# Side-chain swaps in a minibinder against a Nudix hydrolase family protein

Target, a Nudix hydrolase family protein from Cyanophyceae: MSGFWRVLGFFLKGFWRHPFVAVSVIALTAGDRLILVQRRDTGQWSLPGGMMDWGETILETGARELAEETGLRLQSFEGLVGVYSDPKRDPRVHAVCIAIAARVVGEPQVLDAKEVRAVEAFPLSDLPLADLAHDHARQLQDYLSGHLGLT

Starting binder: GKREDVLTLEDGNEPLVTIEYDLEEEQFIVETEEGEFTADYFYEVVEEVEDELEDPELLERFGEQAYKALKRFFSN

In silico complex, binder last:
């Protein structure tokens, strides 16, 4: 009995320590405005996105998170923005974030009111770069400069 | 500093584990029946709480709530 539980505990600890995969979506409307969601807890803006679920591709993760957070649909993939793997990008967990750019359609909505204060479309010339969560300002800067991000 | 609620594990209506994140100190603050501790990374919190919990039902519920909390770290 105790031996079984010690072995199970060892494998579960491996799960919690390994790097996770996340996806960020640089979501562009037809008018070339960028969709950002505002966190209720911090007031910071963030790119739509989240953790990859088992069995998903990167595009499937991005589309699911975009829809869950904003009600928007991913219309087409526009390109890989970069891969952001610095362990310090999130002080709480180690995650590898894959940022993609995509065209999106629909009317933006706040669909997770407990965690999201607002969803807004920003002109690319007027992004709230000083108030972005995680390393999303770096991701946007890489996108805007046309350079592939790699951290 | 400002603290963000992360997880509360209850047995009945009684809180057994309370986890918060201090945004200024960048650390978790955890209260259990054995006392309070802090940790920098979420995996450290999970490991210590699982070492303290002995009831298999509470361990299963904690694991489920911890996974949900983990997913929220990556969401908006």
């Amino acid at each position: 009995m105790s031996g079984f539980w010690r072995v199970l505990g060892f494998f579960l600890k491996g799960f919690w320590r390994h790097p996770f995969v996340a996806v960020s979506v640089i979501a562009l409307t037809a008018g070339d405005r960028l969709i950002l969601v505002q966190r209720r807890d911090t007031g910071q803006w963030s790119l739509p996105g989240g953790m990859m679920d088992w069995g998903e591709t990167i595009l499937e993760t991005g589309a699911r998170e975009l829809a869950e957070e904003t009600g928007l649909r991913l219309q087409s993939f526009e390109g890989l923005v970069g891969v952001y793997s610095d362990p310090k990008r999130d002080p709480r967990v180690h995650a590898v974030c894959i940022a993609i750019a995509a065209r999106v359609v629909g009317e933006p909505q706040v669909l997770d009111a407990k965690e999201v204060r607002a969803v807004e479309a920003f002109p690319l010339s007027d992004l709230p770069l000083a108030d972005l969560a995680h390393d999303h300002a770096r991701q946007l800067q890489d996108y805007l400069s046309g350079h592939l991000g790699l951290t | 500093g400002k603290r963000e609620d992360v997880l509360t594990l209850e047995d009945g209506n009684e809180p057994l584990v309370t986890i918060e994140y201090d945004l200024e100190e960048e650390q978790f603050i955890v209260e259990t029946e054995e006392g309070e501790f802090t940790a920098d990374y979420f995996y450290e919190v999970v490991e210590e709480v699982e070492d303290e919990l002995e009831d298999p039902e509470l361990l299963e519920r904690f694991g489920e709530q911890a996974y949900k909390a983990l997913k929220r770290f990556f969401s908006n």

All structures and binding effects here are computed, and none has been tested experimentally.

## Tyrosine in place of Glu4, glutamine in place of Glu26

Computed for these two swaps in the binder's strands: essentially unaltered binding. Tyr4 removes a like-charge pairing with target Asp41 and hydrogen-bonds to target Arg92, while Gln26 keeps the contact with target Pro91. The seemingly better chemistry brings no clear gain, so the starting design remains the incumbent, the best so far.

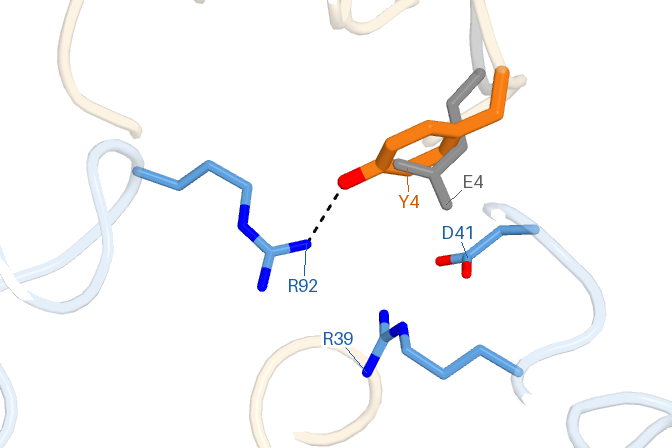
Tyrosine in place of Glu4 near target Arg39, Asp41 and Arg92, with the old side chain gray, the new one orange and target residues blue. Throughout, dashed lines are the polar contacts of just the one model drawn; only those that persist from model to model count as bonds in the text.

## Serine in place of Tyr41

In the modeled complex, the Ser41 mutant binds less favorably than the incumbent. The binder's loop tyrosine rests against target Pro91, a contact serine may be too small to keep. The mutant's placement is uncertain, so this is only an inference.

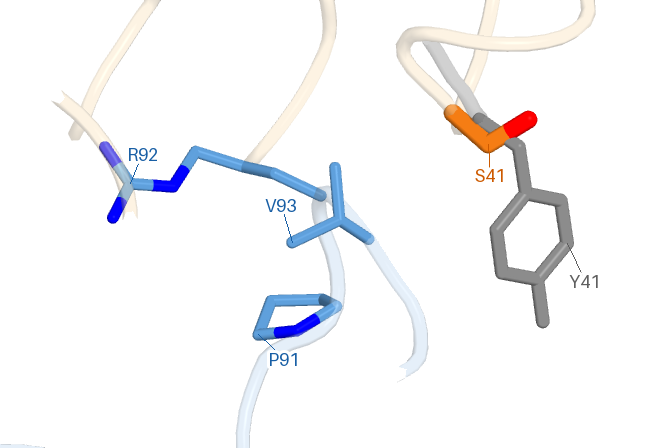
Serine in place of Tyr41, with target Pro91, Arg92 and Val93.

## Arginine in place of Tyr43, alanine in place of Glu47

There is reason to expect that these first-helix swaps weaken binding. Tyr43 lies against target Trp16 and Arg17, and Glu47 against target Lys13. Adding positive charge and removing negative charge could be costly beside this basic patch, but no reliable bound structure emerges to check.

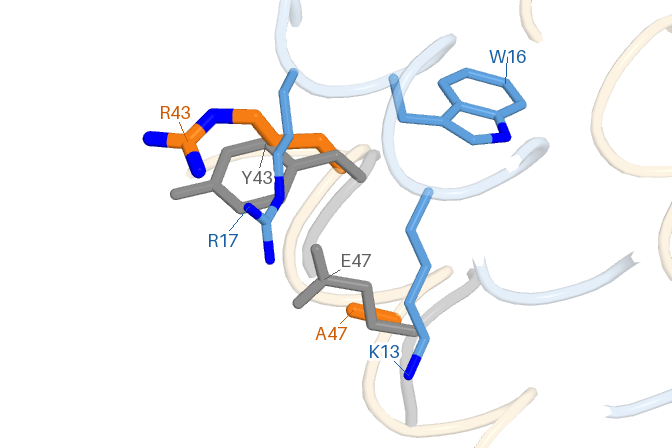
Arginine in place of Tyr43 and alanine in place of Glu47, with target Lys13, Trp16 and Arg17.

## Arginine in place of Leu70, threonine in place of Phe74

Compared with the incumbent, this mutant shows a predicted loss of affinity. Both original residues, on the second helix, cover a hydrophobic target surface around Phe20 and Met51. A charge and a small polar group probably suit it poorly, though the mutant cannot be positioned with confidence.

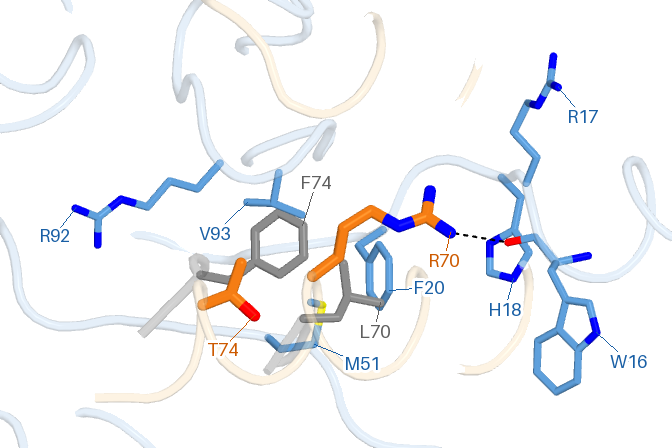
Arginine in place of Leu70 and threonine in place of Phe74, with target Trp16, Phe20, Met51 and Val93.

## Methionine in place of Phe74

With Met74, interaction with the target is predicted to be favored. Methionine keeps the ring's contacts with target Phe20, Ala22, Met51 and Ala95 but gives up Gly50 and Val93, and binder Leu70 now reaches that valine. A flexible nonpolar chain may let the helix settle better. This mutant becomes the incumbent.

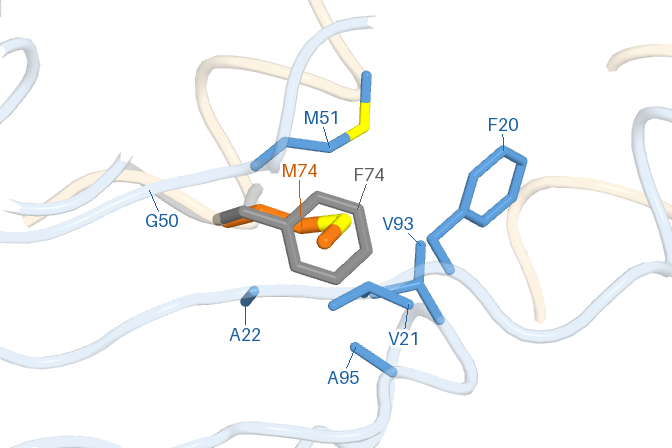
Methionine in place of Phe74, with target Phe20, Ala22, Met51, Val93 and Ala95.

## Alanine in place of Glu47, tyrosine in place of Phe73

With these swaps, the modeled binder appears to underperform the incumbent by a wide margin. Ala47 still touches target Lys13 but loses the salt bridge to target Arg17. Tyr73, on the second helix, meets target Arg92 and Val93 as phenylalanine does. The lost bridge or the added hydroxyl could be responsible.

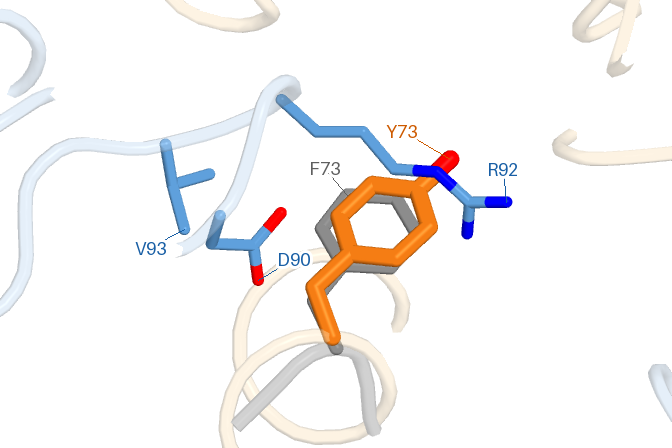
Tyrosine in place of Phe73, with target Asp90, Arg92 and Val93.

## Phenylalanine in place of Asp40, methionine in place of Arg72

Computed for this pair: weaker binding. Binder loop position 40 only grazes target Pro91 and Arg92 with either side chain. Met72 stays against target Glu115 but cannot form arginine's salt bridge. That loss may outweigh the new hydrogen bonds from binder Ser75 and Asn76, although neither swap is isolated.

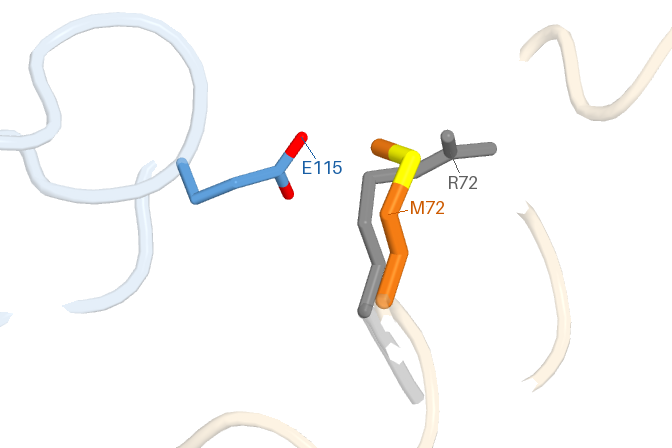
Methionine in place of Arg72, with target Glu115.

## Aspartate in place of Tyr21

In the modeled complex, the Asp21 mutant binds far less favorably than the incumbent. Tyr21, on the binder's second strand, lies against target Arg92. Aspartate offers a complementary charge, yet no dependable binding arrangement results, suggesting that the ring's broad surface matters more.

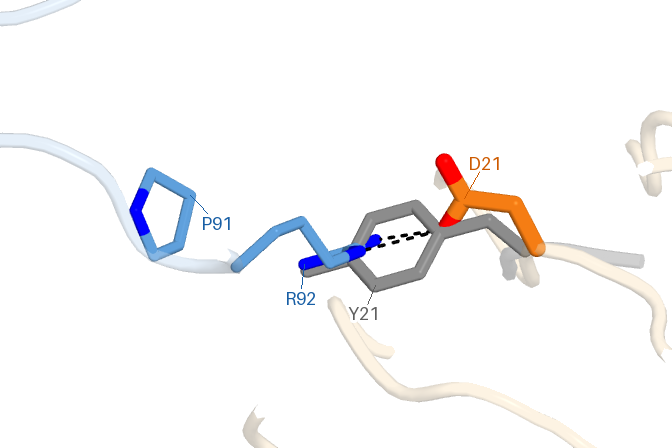
Aspartate in place of Tyr21, with target Pro91 and Arg92.

## Asparagine in place of Glu4

There is reason to expect that Asn4 leaves binding about as strong as before. The neutral amide replaces a like-charge encounter with a hydrogen bond to target Asp41. As with tyrosine here, relieving that repulsion seems to count for little, and the incumbent stays.

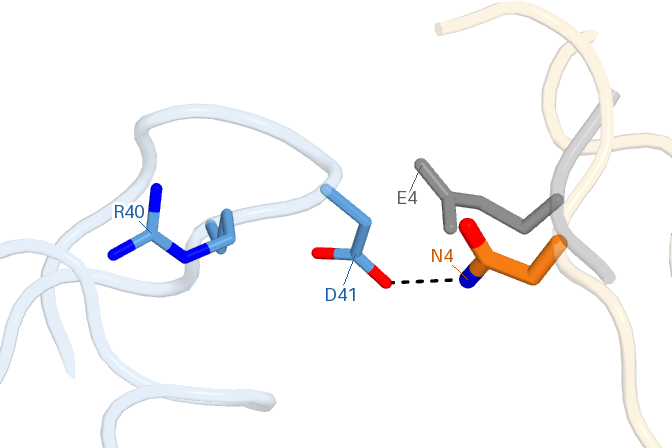
Asparagine in place of Glu4, with target Arg40 and Asp41.

## Tryptophan in place of Asn76

Compared with the incumbent, the Trp76 mutant shows no clear change in predicted affinity. The binder's terminal asparagine hydrogen-bonds to the target backbone at Leu47 and Gly49. Tryptophan trades those side-chain bonds for contact with target Arg39, Glu69, Glu115 and Val116, apparently an even exchange. Asn76 stays.

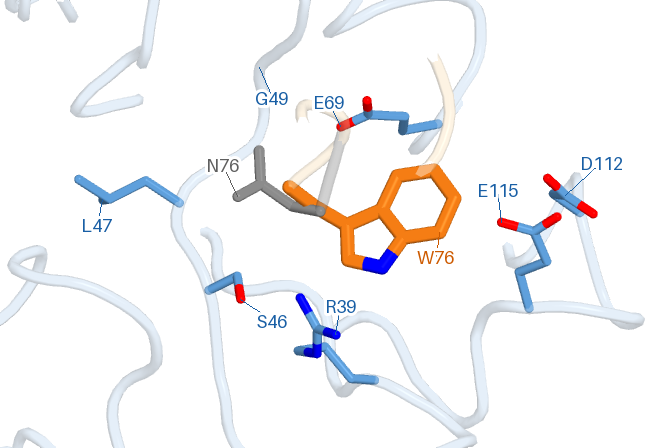
Tryptophan in place of Asn76, with target Arg39, Leu47, Gly49, Glu69 and Glu115.

## Tryptophan in place of Phe73

With Trp73, interaction with the target is predicted to be disfavored. The larger ring still meets target Arg92 and Val93, but binder Arg72 loses its salt bridge to target Glu115, while binder Glu4 gains one to Arg92. The extra bulk may nudge the helix out of position.

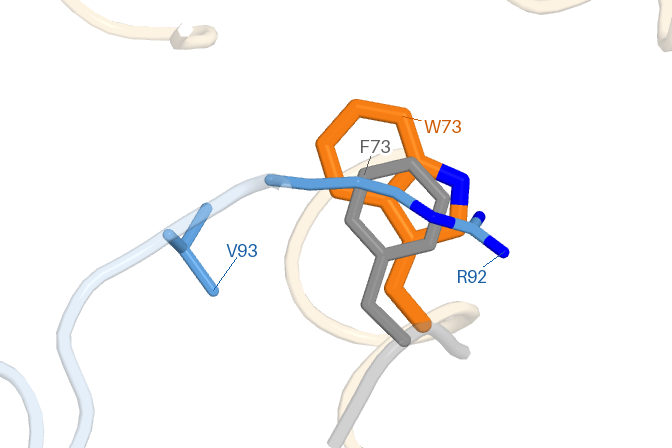
Tryptophan in place of Phe73, with target Arg92 and Val93.

## Glutamate in place of Phe73

With Glu73 in place, the modeled binder appears to fall far behind the incumbent. Glutamate forms a salt bridge with target Arg92 but loses contact with target Val93. The ion pair presumably cannot repay both the lost hydrophobic contact and the cost of taking a carboxylate out of water.

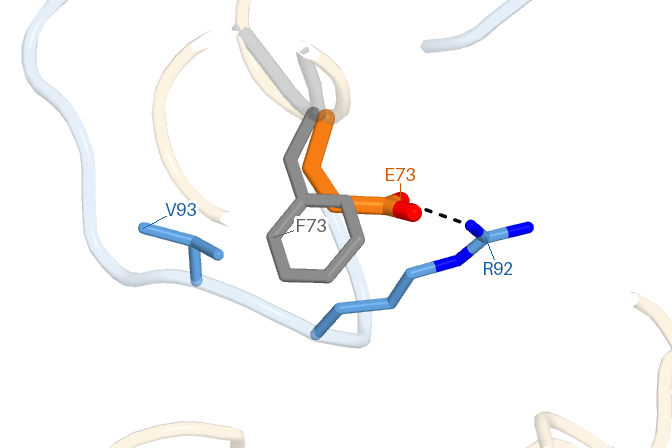
Glutamate in place of Phe73, with target Arg92 and Val93.

## Glutamine in place of Glu26, valine in place of Glu47

Computed for these swaps: much the same binding. Gln26 remains against target Pro91, and Val47 keeps contact with target Lys13 while losing the salt bridge to target Arg17. That bridge therefore looks dispensable, casting suspicion on Tyr73 in the earlier Ala47 mutant. The incumbent is retained.

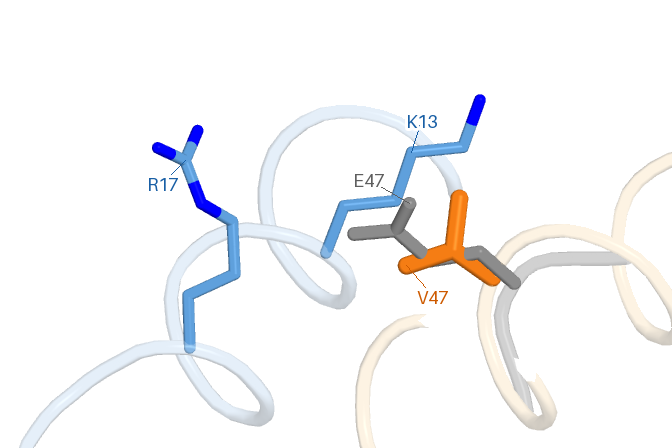
Valine in place of Glu47, with target Lys13 and Arg17.

## Arginine in place of Tyr41, methionine in place of Phe73

In the modeled complex, this mutant binds more favorably than the incumbent. Arg41 preserves the contact with target Pro91 and adds hydrogen bonds to the target backbone at Pro87 and Asp90. Met73 keeps target Arg92 and Val93 covered, and its backbone hydrogen-bonds to that arginine. Either swap could supply the gain, and both join Met74 in the new incumbent.

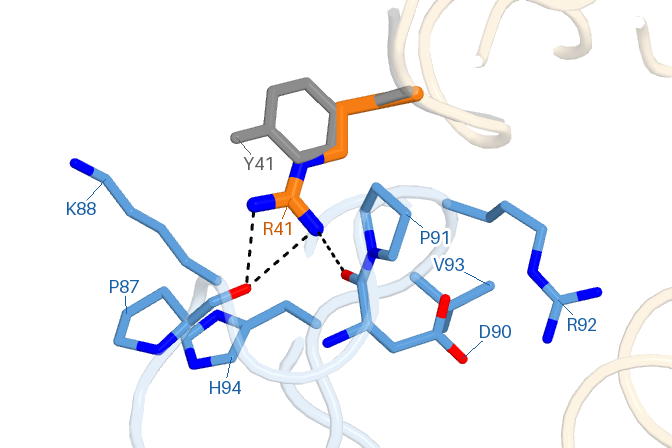
Arginine in place of Tyr41, with target Pro87, Asp90, Pro91 and Arg92.

## Lysine in place of Arg41, lysine in place of Ala66

There is reason to expect that the two lysines make binding much weaker. Lys41 hydrogen-bonds to the backbone of target Pro91 instead of Pro87 and Asp90, perhaps because it lacks arginine's forked tip. Lys66 brings bulk and charge against target Trp16, where the second helix had only a methyl group. Either could hurt.

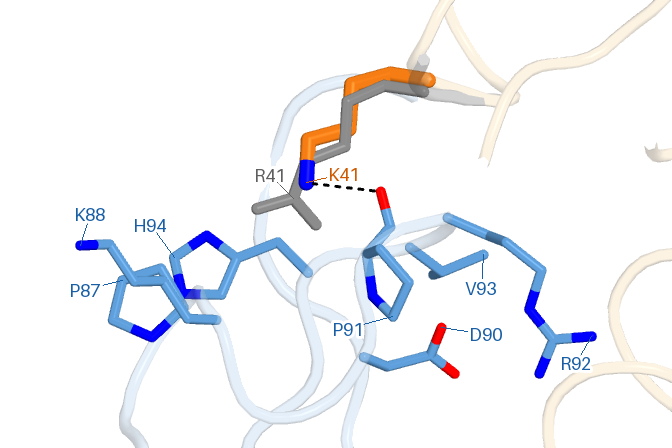
Lysine in place of Arg41, with target Pro87, Asp90, Pro91 and Arg92.

## Tryptophan in place of Met73, leucine in place of Asn76

Compared with the incumbent, this mutant shows a large predicted loss of affinity. Trp73 still touches target Arg92 and Val93 but loses its backbone hydrogen bond. Leu76 meets target Arg39 and Glu115 while giving up the hydrogen bonds to target Arg39 and Gly49. Trp73 also fares poorly alone, though leucine may add to the penalty.

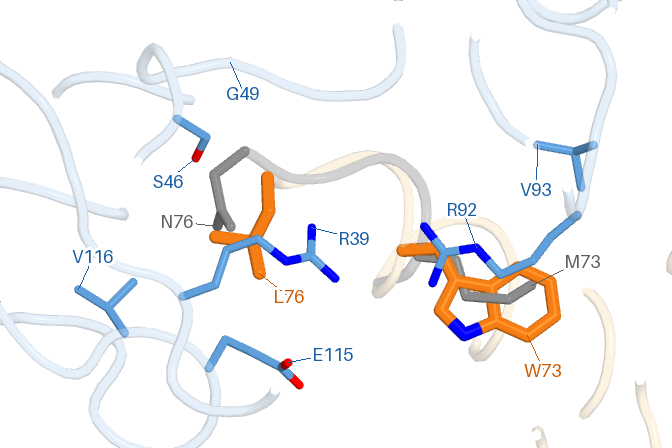
Tryptophan in place of Met73 and leucine in place of Asn76, with target Arg39, Gly49, Arg92, Val93 and Glu115.

## Histidine in place of Tyr67, asparagine in place of Lys71

With these second-helix swaps, interaction with the target is predicted to be disfavored. His67 keeps contact with target Phe15 but not Met51, and Asn71 forfeits the salt bridge to target Asp53. Both shorter side chains plausibly contribute.

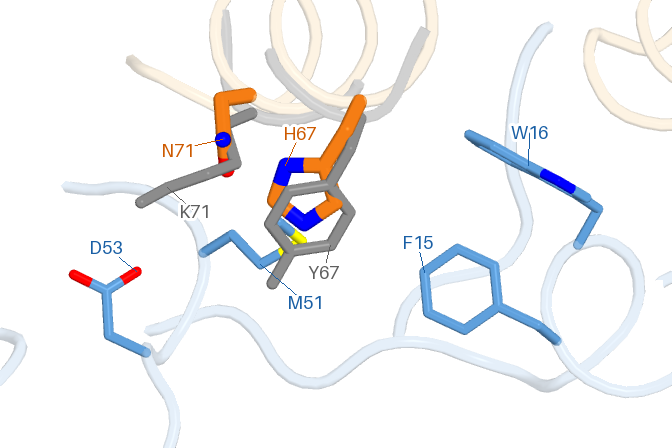
Histidine in place of Tyr67 and asparagine in place of Lys71, with target Phe15, Met51 and Asp53.

## Serine in place of Arg41, phenylalanine in place of Tyr43

With this pair in place, the modeled binder appears to trail the incumbent badly. Ser41 loses the hydrogen bonds to target Pro87 and Asp90 and scarcely reaches Pro91. Phe43 preserves the contacts with target Trp16 and Arg17, making serine, already unfavorable alone, the likelier cause.

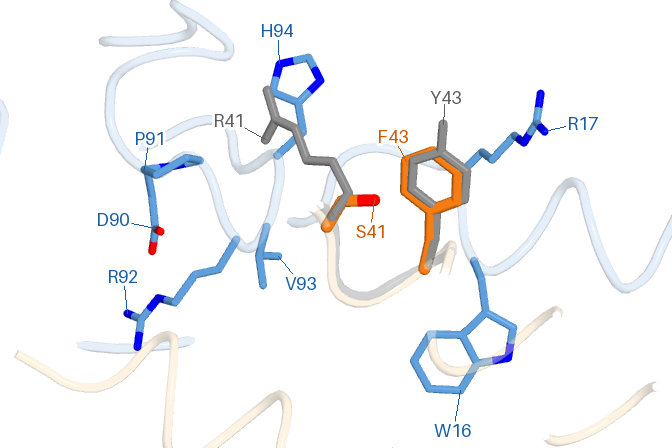
Serine in place of Arg41 and phenylalanine in place of Tyr43, with target Trp16, Arg17, Asp90 and Pro91.

## What this target wants from a binder

The best design carries Arg41, Met73 and Met74. It has a confidently modeled interface and is predicted to bind far better than the starting binder.

Final binder: GKREDVLTLEDGNEPLVTIEYDLEEEQFIVETEEGEFTADRFYEVVEEVEDELEDPELLERFGEQAYKALKRMMSN

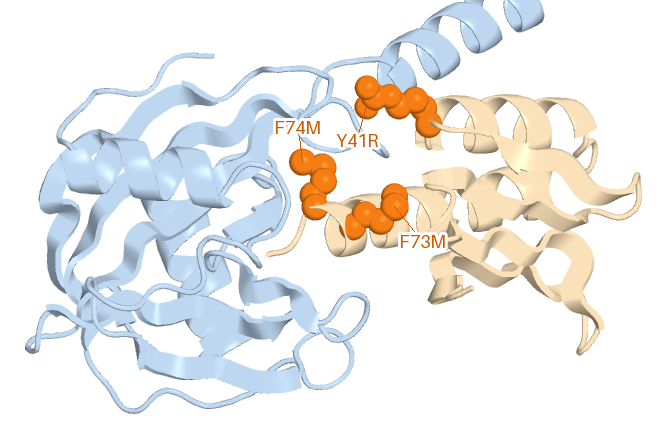
The final complex, with the target pale blue, the binder pale orange and the side chains that differ from the start as orange spheres.

The predictions favor nonpolar cover for the target surface formed by Trp16, Phe20, Met51 and Val93. Binder Leu70 and flexible Met74 sit at its center, while Phe42, Tyr43, Val46 and Ala66 surround the tryptophan and Tyr67 covers the methionine.

At the target loop from Pro87 to Val93, they favor a ring at binder position 21, arginine at 41 to reach the backbone, and a moderately sized nonpolar residue at 73, with methionine the choice alongside Arg41. The salt bridge from binder Lys71 to target Asp53 also looks worth keeping, whereas binder positions 4, 26, 47 and 76 tolerate some substitutions.

The predictions argue against serine at 41, tryptophan at 73, and acidic replacements for the residues at 21 and 73, however inviting target Arg92 looks. On the evidence of paired swaps only, they also discourage tyrosine at 73, lysines at 41 and 66, and polar groups at 70 and 74.